Mutations in a minibinder against an Ldh family oxidoreductase

The target was an Ldh family oxidoreductase from Pseudomonadota, possibly a single domain of it.

Target sequence: MATTALTLDEIYALAHDAMTANGCNDENASALADIVTRAERDGSHSHGLFRIPGYVKALRSGKVDGKASPTVTRVTPAVIRCEGHGCFAPLAQASALPVLAEAASELVWRRFR

Starting binder: EEPKAAVLILEFDNGDRWFITVFAFPDPDDPTVVVVRVDADGNVRTYRFPFSSLADFMDDEDADFEAVEI

Predicted starting complex, target first:
Amino acid sequence: MATTALTLDEIYALAHDAMTANGCNDENASALADIVTRAERDGSHSHGLFRIPGYVKALRSGKVDGKASPTVTRVTPAVIRCEGHGCFAPLAQASALPVLAEAASELVWRRFR
Amino acid sequence: EEPKAAVLILEFDNGDRWFITVFAFPDPDDPTVVVVRVDADGNVRTYRFPFSSLADFMDDEDADFEAVEI
């Protein structure tokens, strides 16, 4: 018999708390919890909570620095560079994508004309 | 005025680099994204999709989008 399904809030809390318990800072833990929650919401269960043990392994092995923060720089108005410094990729991506979207809306998308 | 592009460069510690280019060709009202992934060994994979798919592409760390031949 299947167990009771978790709410999205419970999924987020489980993911976030598992990562912080293993030494991950709030920025990295939140980025991972966000992507895990979205995956479970969308039915992509292989990318949801199932990924947490792998993230913990990456953290414990030193492959990822769970306390690192990415640096996002607009090198020119059209070029954005994101250096992860060893953080989890979801944090680097979450940090960089809004900057790319802003640059694209300024330079590419015609809705501002 | 002429269409332009914006580029995001993601640099990973393992030497992988992703070049994510957004540009308005062929339709400036429907931007296109091209992602070029270069691994540390110099292997290249290229993906092409509309801007609206970028978030989903990034959520699937190794996106299963069809590789586009350069």

All structures and binding outcomes here were computed, and none was measured.

The first variant carried A6V, V7T and F25L, and it outperformed the starting binder in silico. On the binder's first strand, A6 had touched target A103 and A104, whereas the larger valine reached A78, L100, A103 and L107, plausibly filling that hydrophobic patch better. T7 kept the backbone hydrogen bonds to target A78 and I80, and loop position 25 had no lasting contact either way. This variant became the baseline.

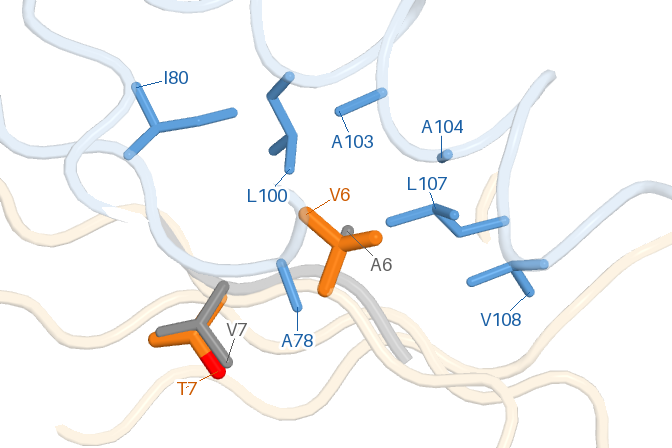
A6V and V7T near target A78, I80, L100, A103 and L107, with old side chains gray, new ones orange and target residues blue. Each close-up shows one of several predicted models, with close polar atoms joined by dashes; a bond that most other predictions lack is treated as absent in the text.

With L10R and D59A, computed binding went down, and the baseline stayed. Arginine still touched target C82 but put a charge where the first strand had offered a hydrophobic group. Alanine in the binder's helix gave up the salt bridge to target R38. Binder F12, I20 and F51 also lost their contacts with target A89, L100 and A101, respectively.

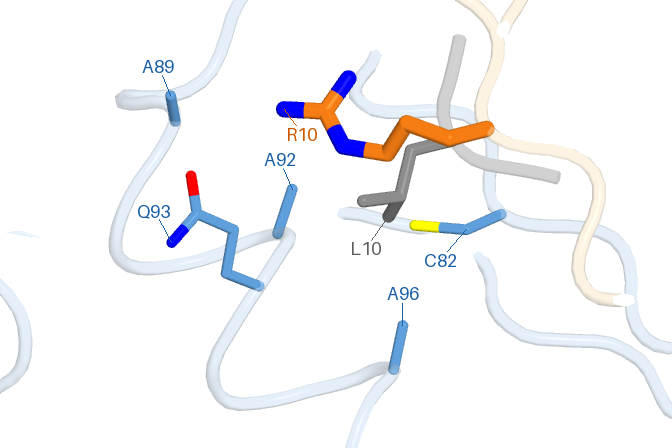
L10R with target C82, A89, A92, Q93 and A96.

The combination V6A, T7E and E11D was predicted to be neutral and was not kept. Alanine fell back to target A103 and A104, while E7 preserved the strand pairing. D11 retained the salt bridge to target R81 and added a backbone hydrogen bond to G84. Gains and losses may have cancelled, or valine may have mattered less than its contacts suggested.

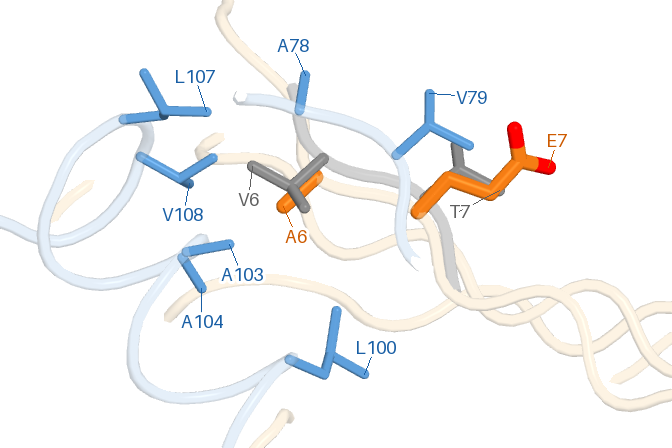
V6A and T7E with target A78, V79, L100, A103, A104 and L107.

Next came I9S, W18Y and D59S, and the modelled interface deteriorated sharply. The binder could no longer be placed reliably, so there were no new contacts to read. In the baseline, I9 paired through its backbone with target I80 and C82, W18 grazed Q93, and D59 bridged to R38. Serine favors strands less than isoleucine and lacks aspartate's charge, so either serine could have contributed.

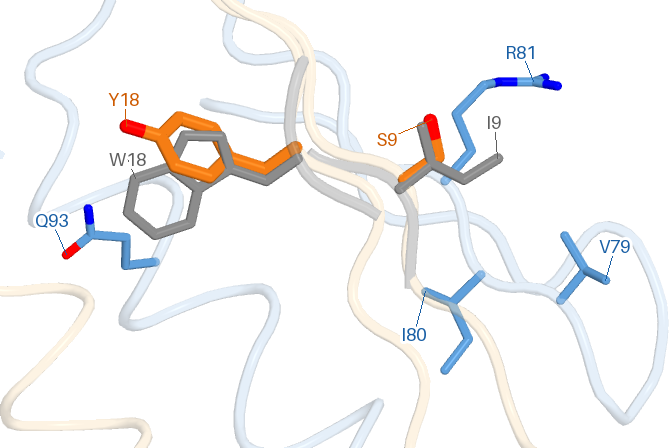
I9S and W18Y with target V79, I80, R81 and Q93.

A variant with L10Y, I20A and L54K ranked far worse, also without a dependable binding mode. The original side chains, from both strands and the helix, had rested against target C82, L100 and L97, respectively. Enlarging one, trimming another and charging the third probably disrupted a shared hydrophobic surface. The baseline was unchanged.

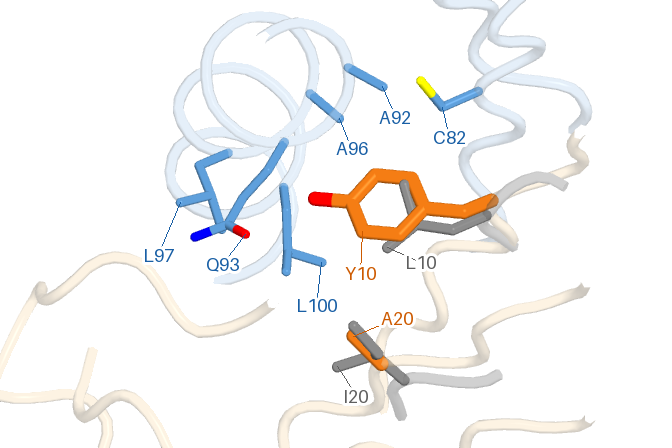
L10Y and I20A with target C82, A92, Q93, A96, L97 and L100.

When L10M, E11D and F23I were introduced, the modelled interface improved. Leucine had reached only target C82, but the longer, flexible methionine extended to A92 and Q93 on the neighboring helix. D11 again kept the R81 salt bridge and gained the backbone bond to target G84, while position 23 still only brushed V108. Binder I20 loosened from target L100. Methionine's reach was an attractive explanation, though it was not isolated, and all three mutations entered the baseline.

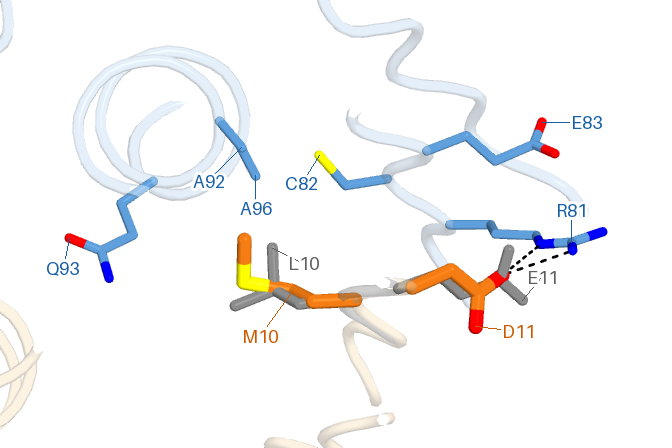
E11D and L10M with target R81, C82, E83, A92, Q93 and A96.

K4M, I9L and D59L together sent computed binding far down and were dropped. M4, in the N-terminal loop, settled against target L107, and L9 kept isoleucine's contacts. L59 lay against target I35 and R38 but could not form the salt bridge, a likely cost. Binder V6 also lost target V108, and D11 lost its bond to G84.

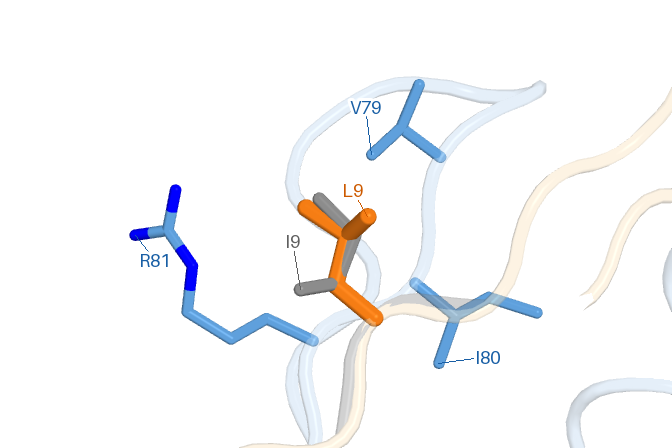
I9L with target V79, I80 and R81.

The set K4V, I20K and A63V underperformed by a wide margin in silico, leaving no trustworthy complex and the baseline intact. K4 had only skimmed target L107 and V108, and A63 had no persistent partner. I20 lay at the edge of target L100, so a lysine there may have brought charge into a hydrophobic region or unsettled the binder's second strand.

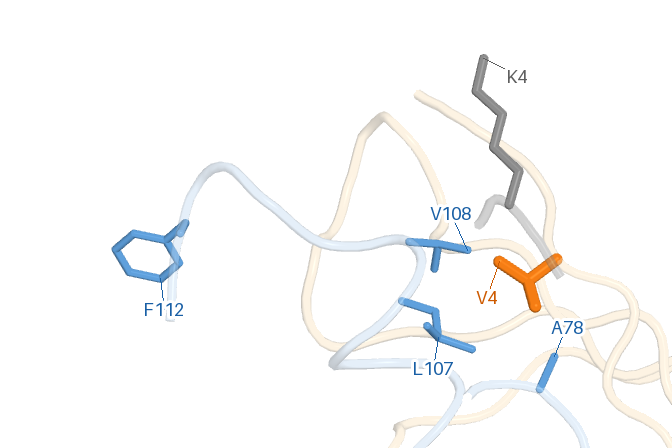
K4V with target A78, L107, V108 and F112.

E2K with L8Q was predicted to be strongly deleterious and was not retained. Q8 occupied leucine's place among target I80, A96 and L100, where a polar amide would probably find few hydrogen-bond partners. K2, near the binder's N-terminus, brought a positive charge up to target R110. Both changes looked unfavorable, and binder V6 and M58 also came away from target V108 and L97.

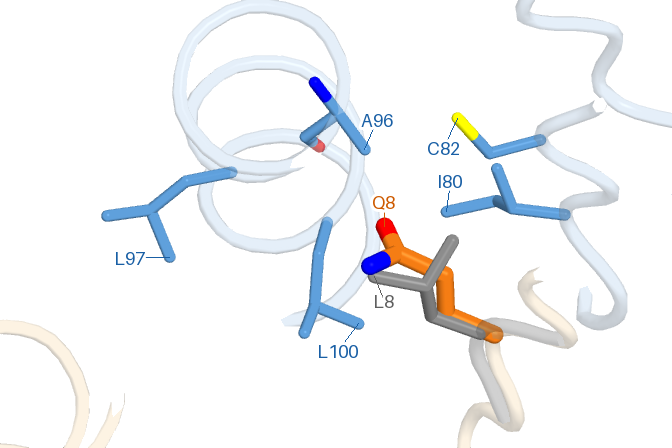
L8Q with target I80, C82, A96, L97 and L100.

For M10Y, M58S and E61Y, computed binding dropped steeply, so the baseline held. Tyrosine at 10 contacted target C82, Q93 and A96 and even hydrogen-bonded to the Q93 backbone. In the binder's helix, however, serine lost methionine's hold on target Q93 and L97, and D59 left I35 and R38. Y61 found no stable partner. The bulky ring at 10, the smaller residue at 58, or both may have displaced that helix.

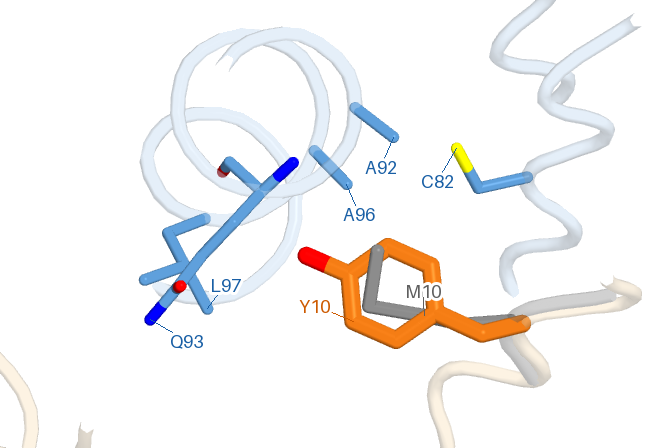
M10Y with target C82, A92, Q93, A96 and L97.

The pair E1S and K4D ranked about level with the baseline and was not adopted. Position 1 had no regular contact before or after, and position 4 stayed at the fringe of target V108. Tolerance of a charge reversal suggested that the side chain at 4 contributed little.

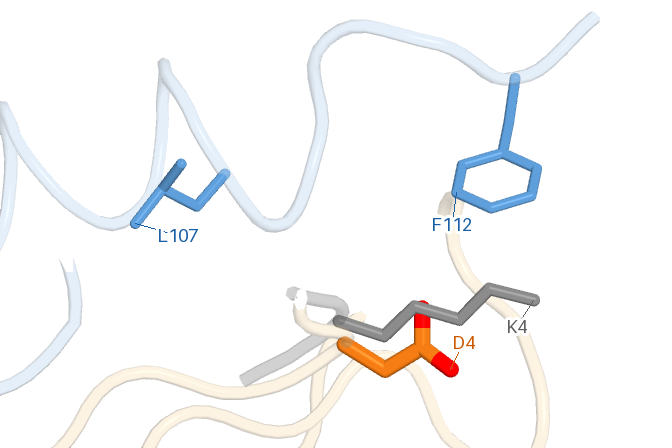
K4D with target L107 and F112.

A5P and A63R were predicted to be beneficial. Alanine in the binder's C-terminal loop had made no consistent contact, whereas arginine was long enough to lie against target H47. Proline touched target A78 and V108 as lightly as alanine had, but neighboring K4 gained a backbone hydrogen bond to target L107, perhaps because proline stiffened the approach to the first strand. The baseline took up both mutations.

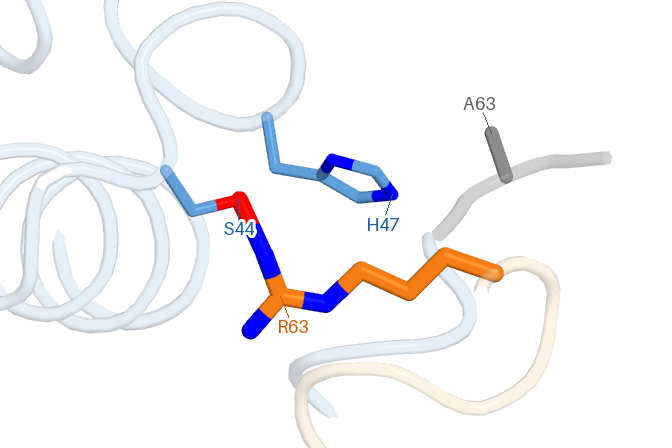
A63R with target S44 and H47, the old binder laid onto the new pose.

After A24I and D59R, the modelled interface deteriorated severely, and neither was kept. I24, in a binder loop, made firmer contact with target V108 than alanine had. R59 stayed against target I35 and R38 but replaced a salt bridge with two adjacent positive charges, the more obvious liability. Binder D11 also lost its backbone bond to target G84.

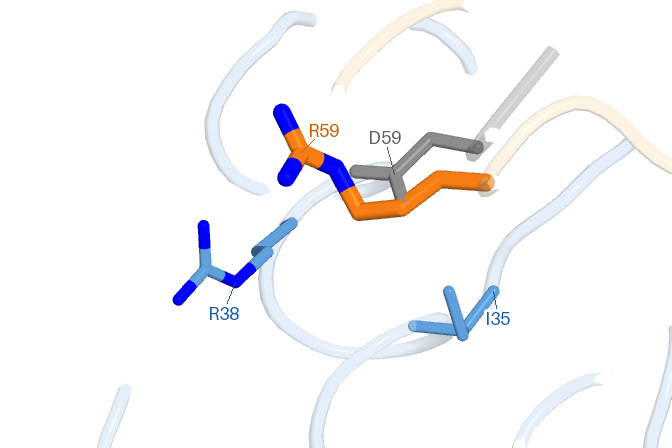
D59R with target I35 and R38.

I9D and D13N left computed binding essentially unchanged, and the baseline with it. D9 maintained the backbone pairing with target I80 and C82 and added a salt bridge to R81, so this position did not require a hydrophobic residue. In the following loop, N13 exchanged aspartate's bond to target G86 for bonds to E83, G84 and H85. Target A92 passed from binder M10 to F12.

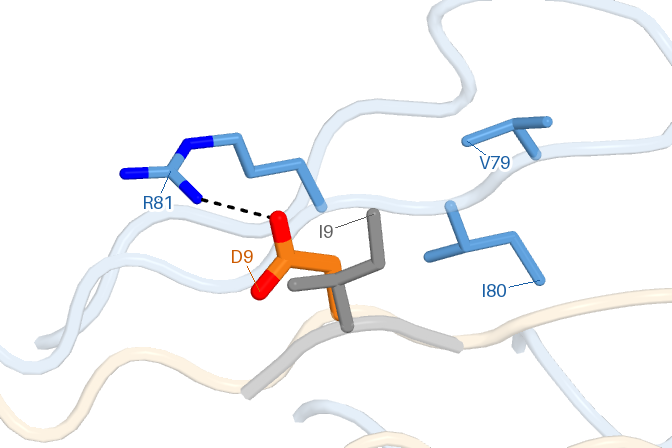
I9D with target V79, I80 and R81.

The variant bearing P5R, M10L and D29G ranked worse and was set aside. Leucine retreated to target C82 alone, giving up A92 and Q93. With proline gone, binder K4 lost its backbone bond to target L107, and V6 lost V108. Loop position 29 remained marginal beside target W109. The result fitted useful roles for M10 and P5 without separating them.

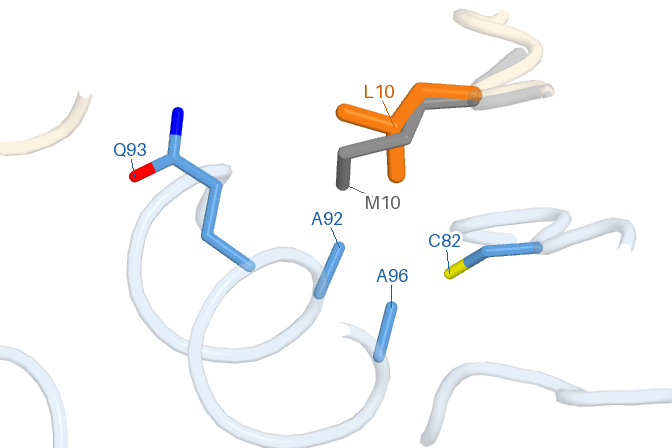
M10L with target C82, A92, Q93 and A96.

With E2R, L8I and F51Y, the binder underperformed the baseline in silico and was not carried forward. I8 touched target I80, A96 and L100 just as leucine had, although its different branching may have fitted less well. Y51 in the helix kept target W109 but lost A101, perhaps because of the added hydroxyl. R2 came close to target R110, and binder V6 lost A78.

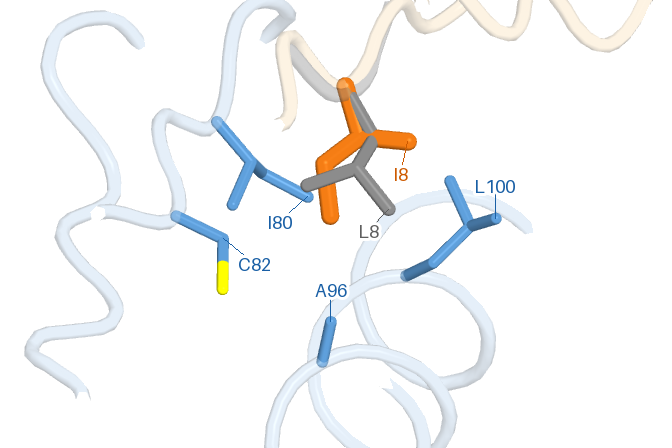
L8I with target I80, C82, A96 and L100.

E1M, V6P and A24V ranked far below the baseline, which again stood. Proline kept target L100, A103 and L107 and gained A104, but lost A78 and V108, and its ring may have distorted the start of the pairing strand. The backbone bonds from binder positions 1, 4 and 11 to target R110, L107 and G84 disappeared. New contacts from V24 to target V108 and F112 did not compensate.

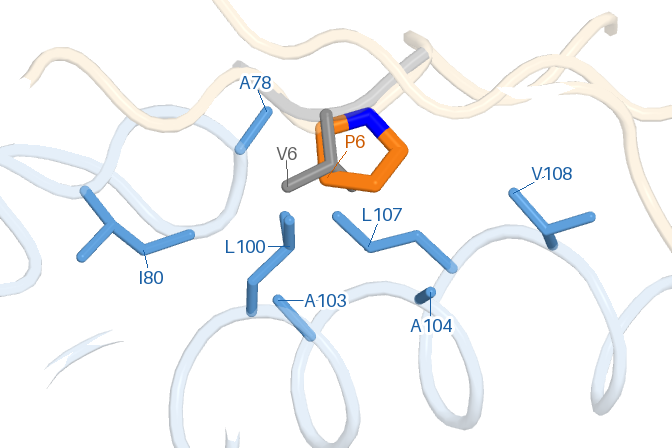
V6P with target A78, I80, L100, A103, A104, L107 and V108.

The mutations A24M, D29Q and D62H were predicted to have little net effect and were not kept. M24 leaned on target V108, Q29 gave up faint contacts with W109 and R111, and position 62 remained unengaged. Binder D11 lost its bond to target G84, suggesting that this bond was not essential.

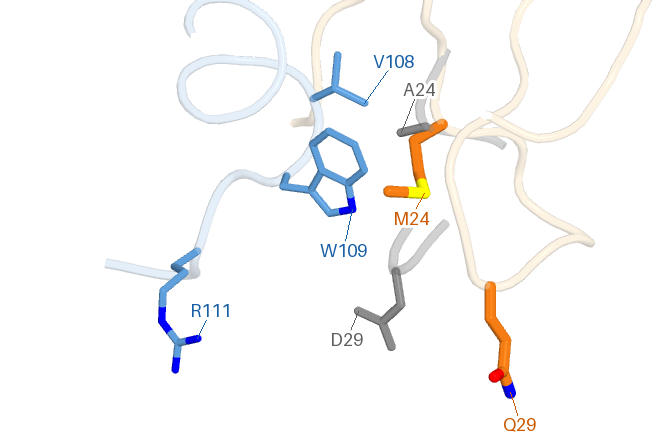
A24M and D29Q with target V108, W109 and R111.

The best design was therefore the baseline carrying A5P, A6V, V7T, L10M, E11D, F23I, F25L and A63R. It ranked far better than the starting binder, and its interface was predicted with confidence.

Final binder: EEPKPVTLIMDFDNGDRWFITVIALPDPDDPTVVVVRVDADGNVRTYRFPFSSLADFMDDEDRDFEAVEI

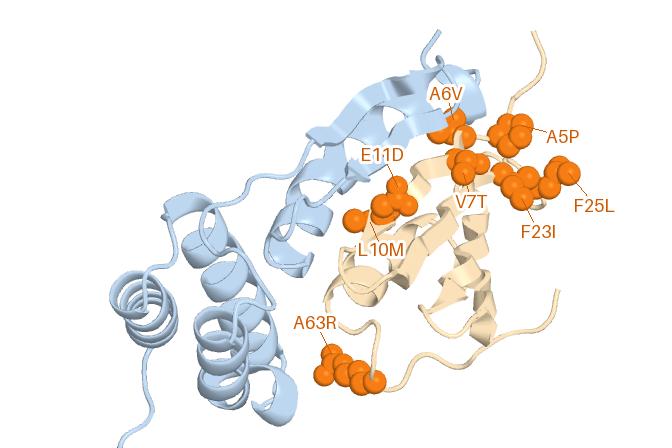
The final complex, with the target pale blue, the binder pale orange and side chains that differ from the start as orange spheres.

Taken together, the predictions favored a binder strand paired through its backbone, at positions 7, 9 and 11, with the target stretch from A78 to G84. Positions 7 and 9 tolerated acidic side chains, and an acid at 11 met target R81. The intervening residues were best hydrophobic: valine at 6 against target L100, A103 and L107, leucine at 8 among I80, A96 and L100, and methionine at 10 reaching from C82 to A92 and Q93. Binder F12, V22, F51, L54 and M58 extended the contact across target A89, V108, W109, L97 and Q93.

At the edges, the models favored aspartate at 59 opposite target R38, since every variant replacing it ranked worse. Proline at 5 and arginine at 63, the latter against target H47, were beneficial as a pair. Extra bulk at 24 never brought a net gain.

The predictions argued against proline at 6, a polar residue at 8, arginine or tyrosine at 10, small or charged replacements at 20, 54 and 58, and positive charge facing target R38 or R110. Because every variant combined mutations, each of these preferences remained an inference.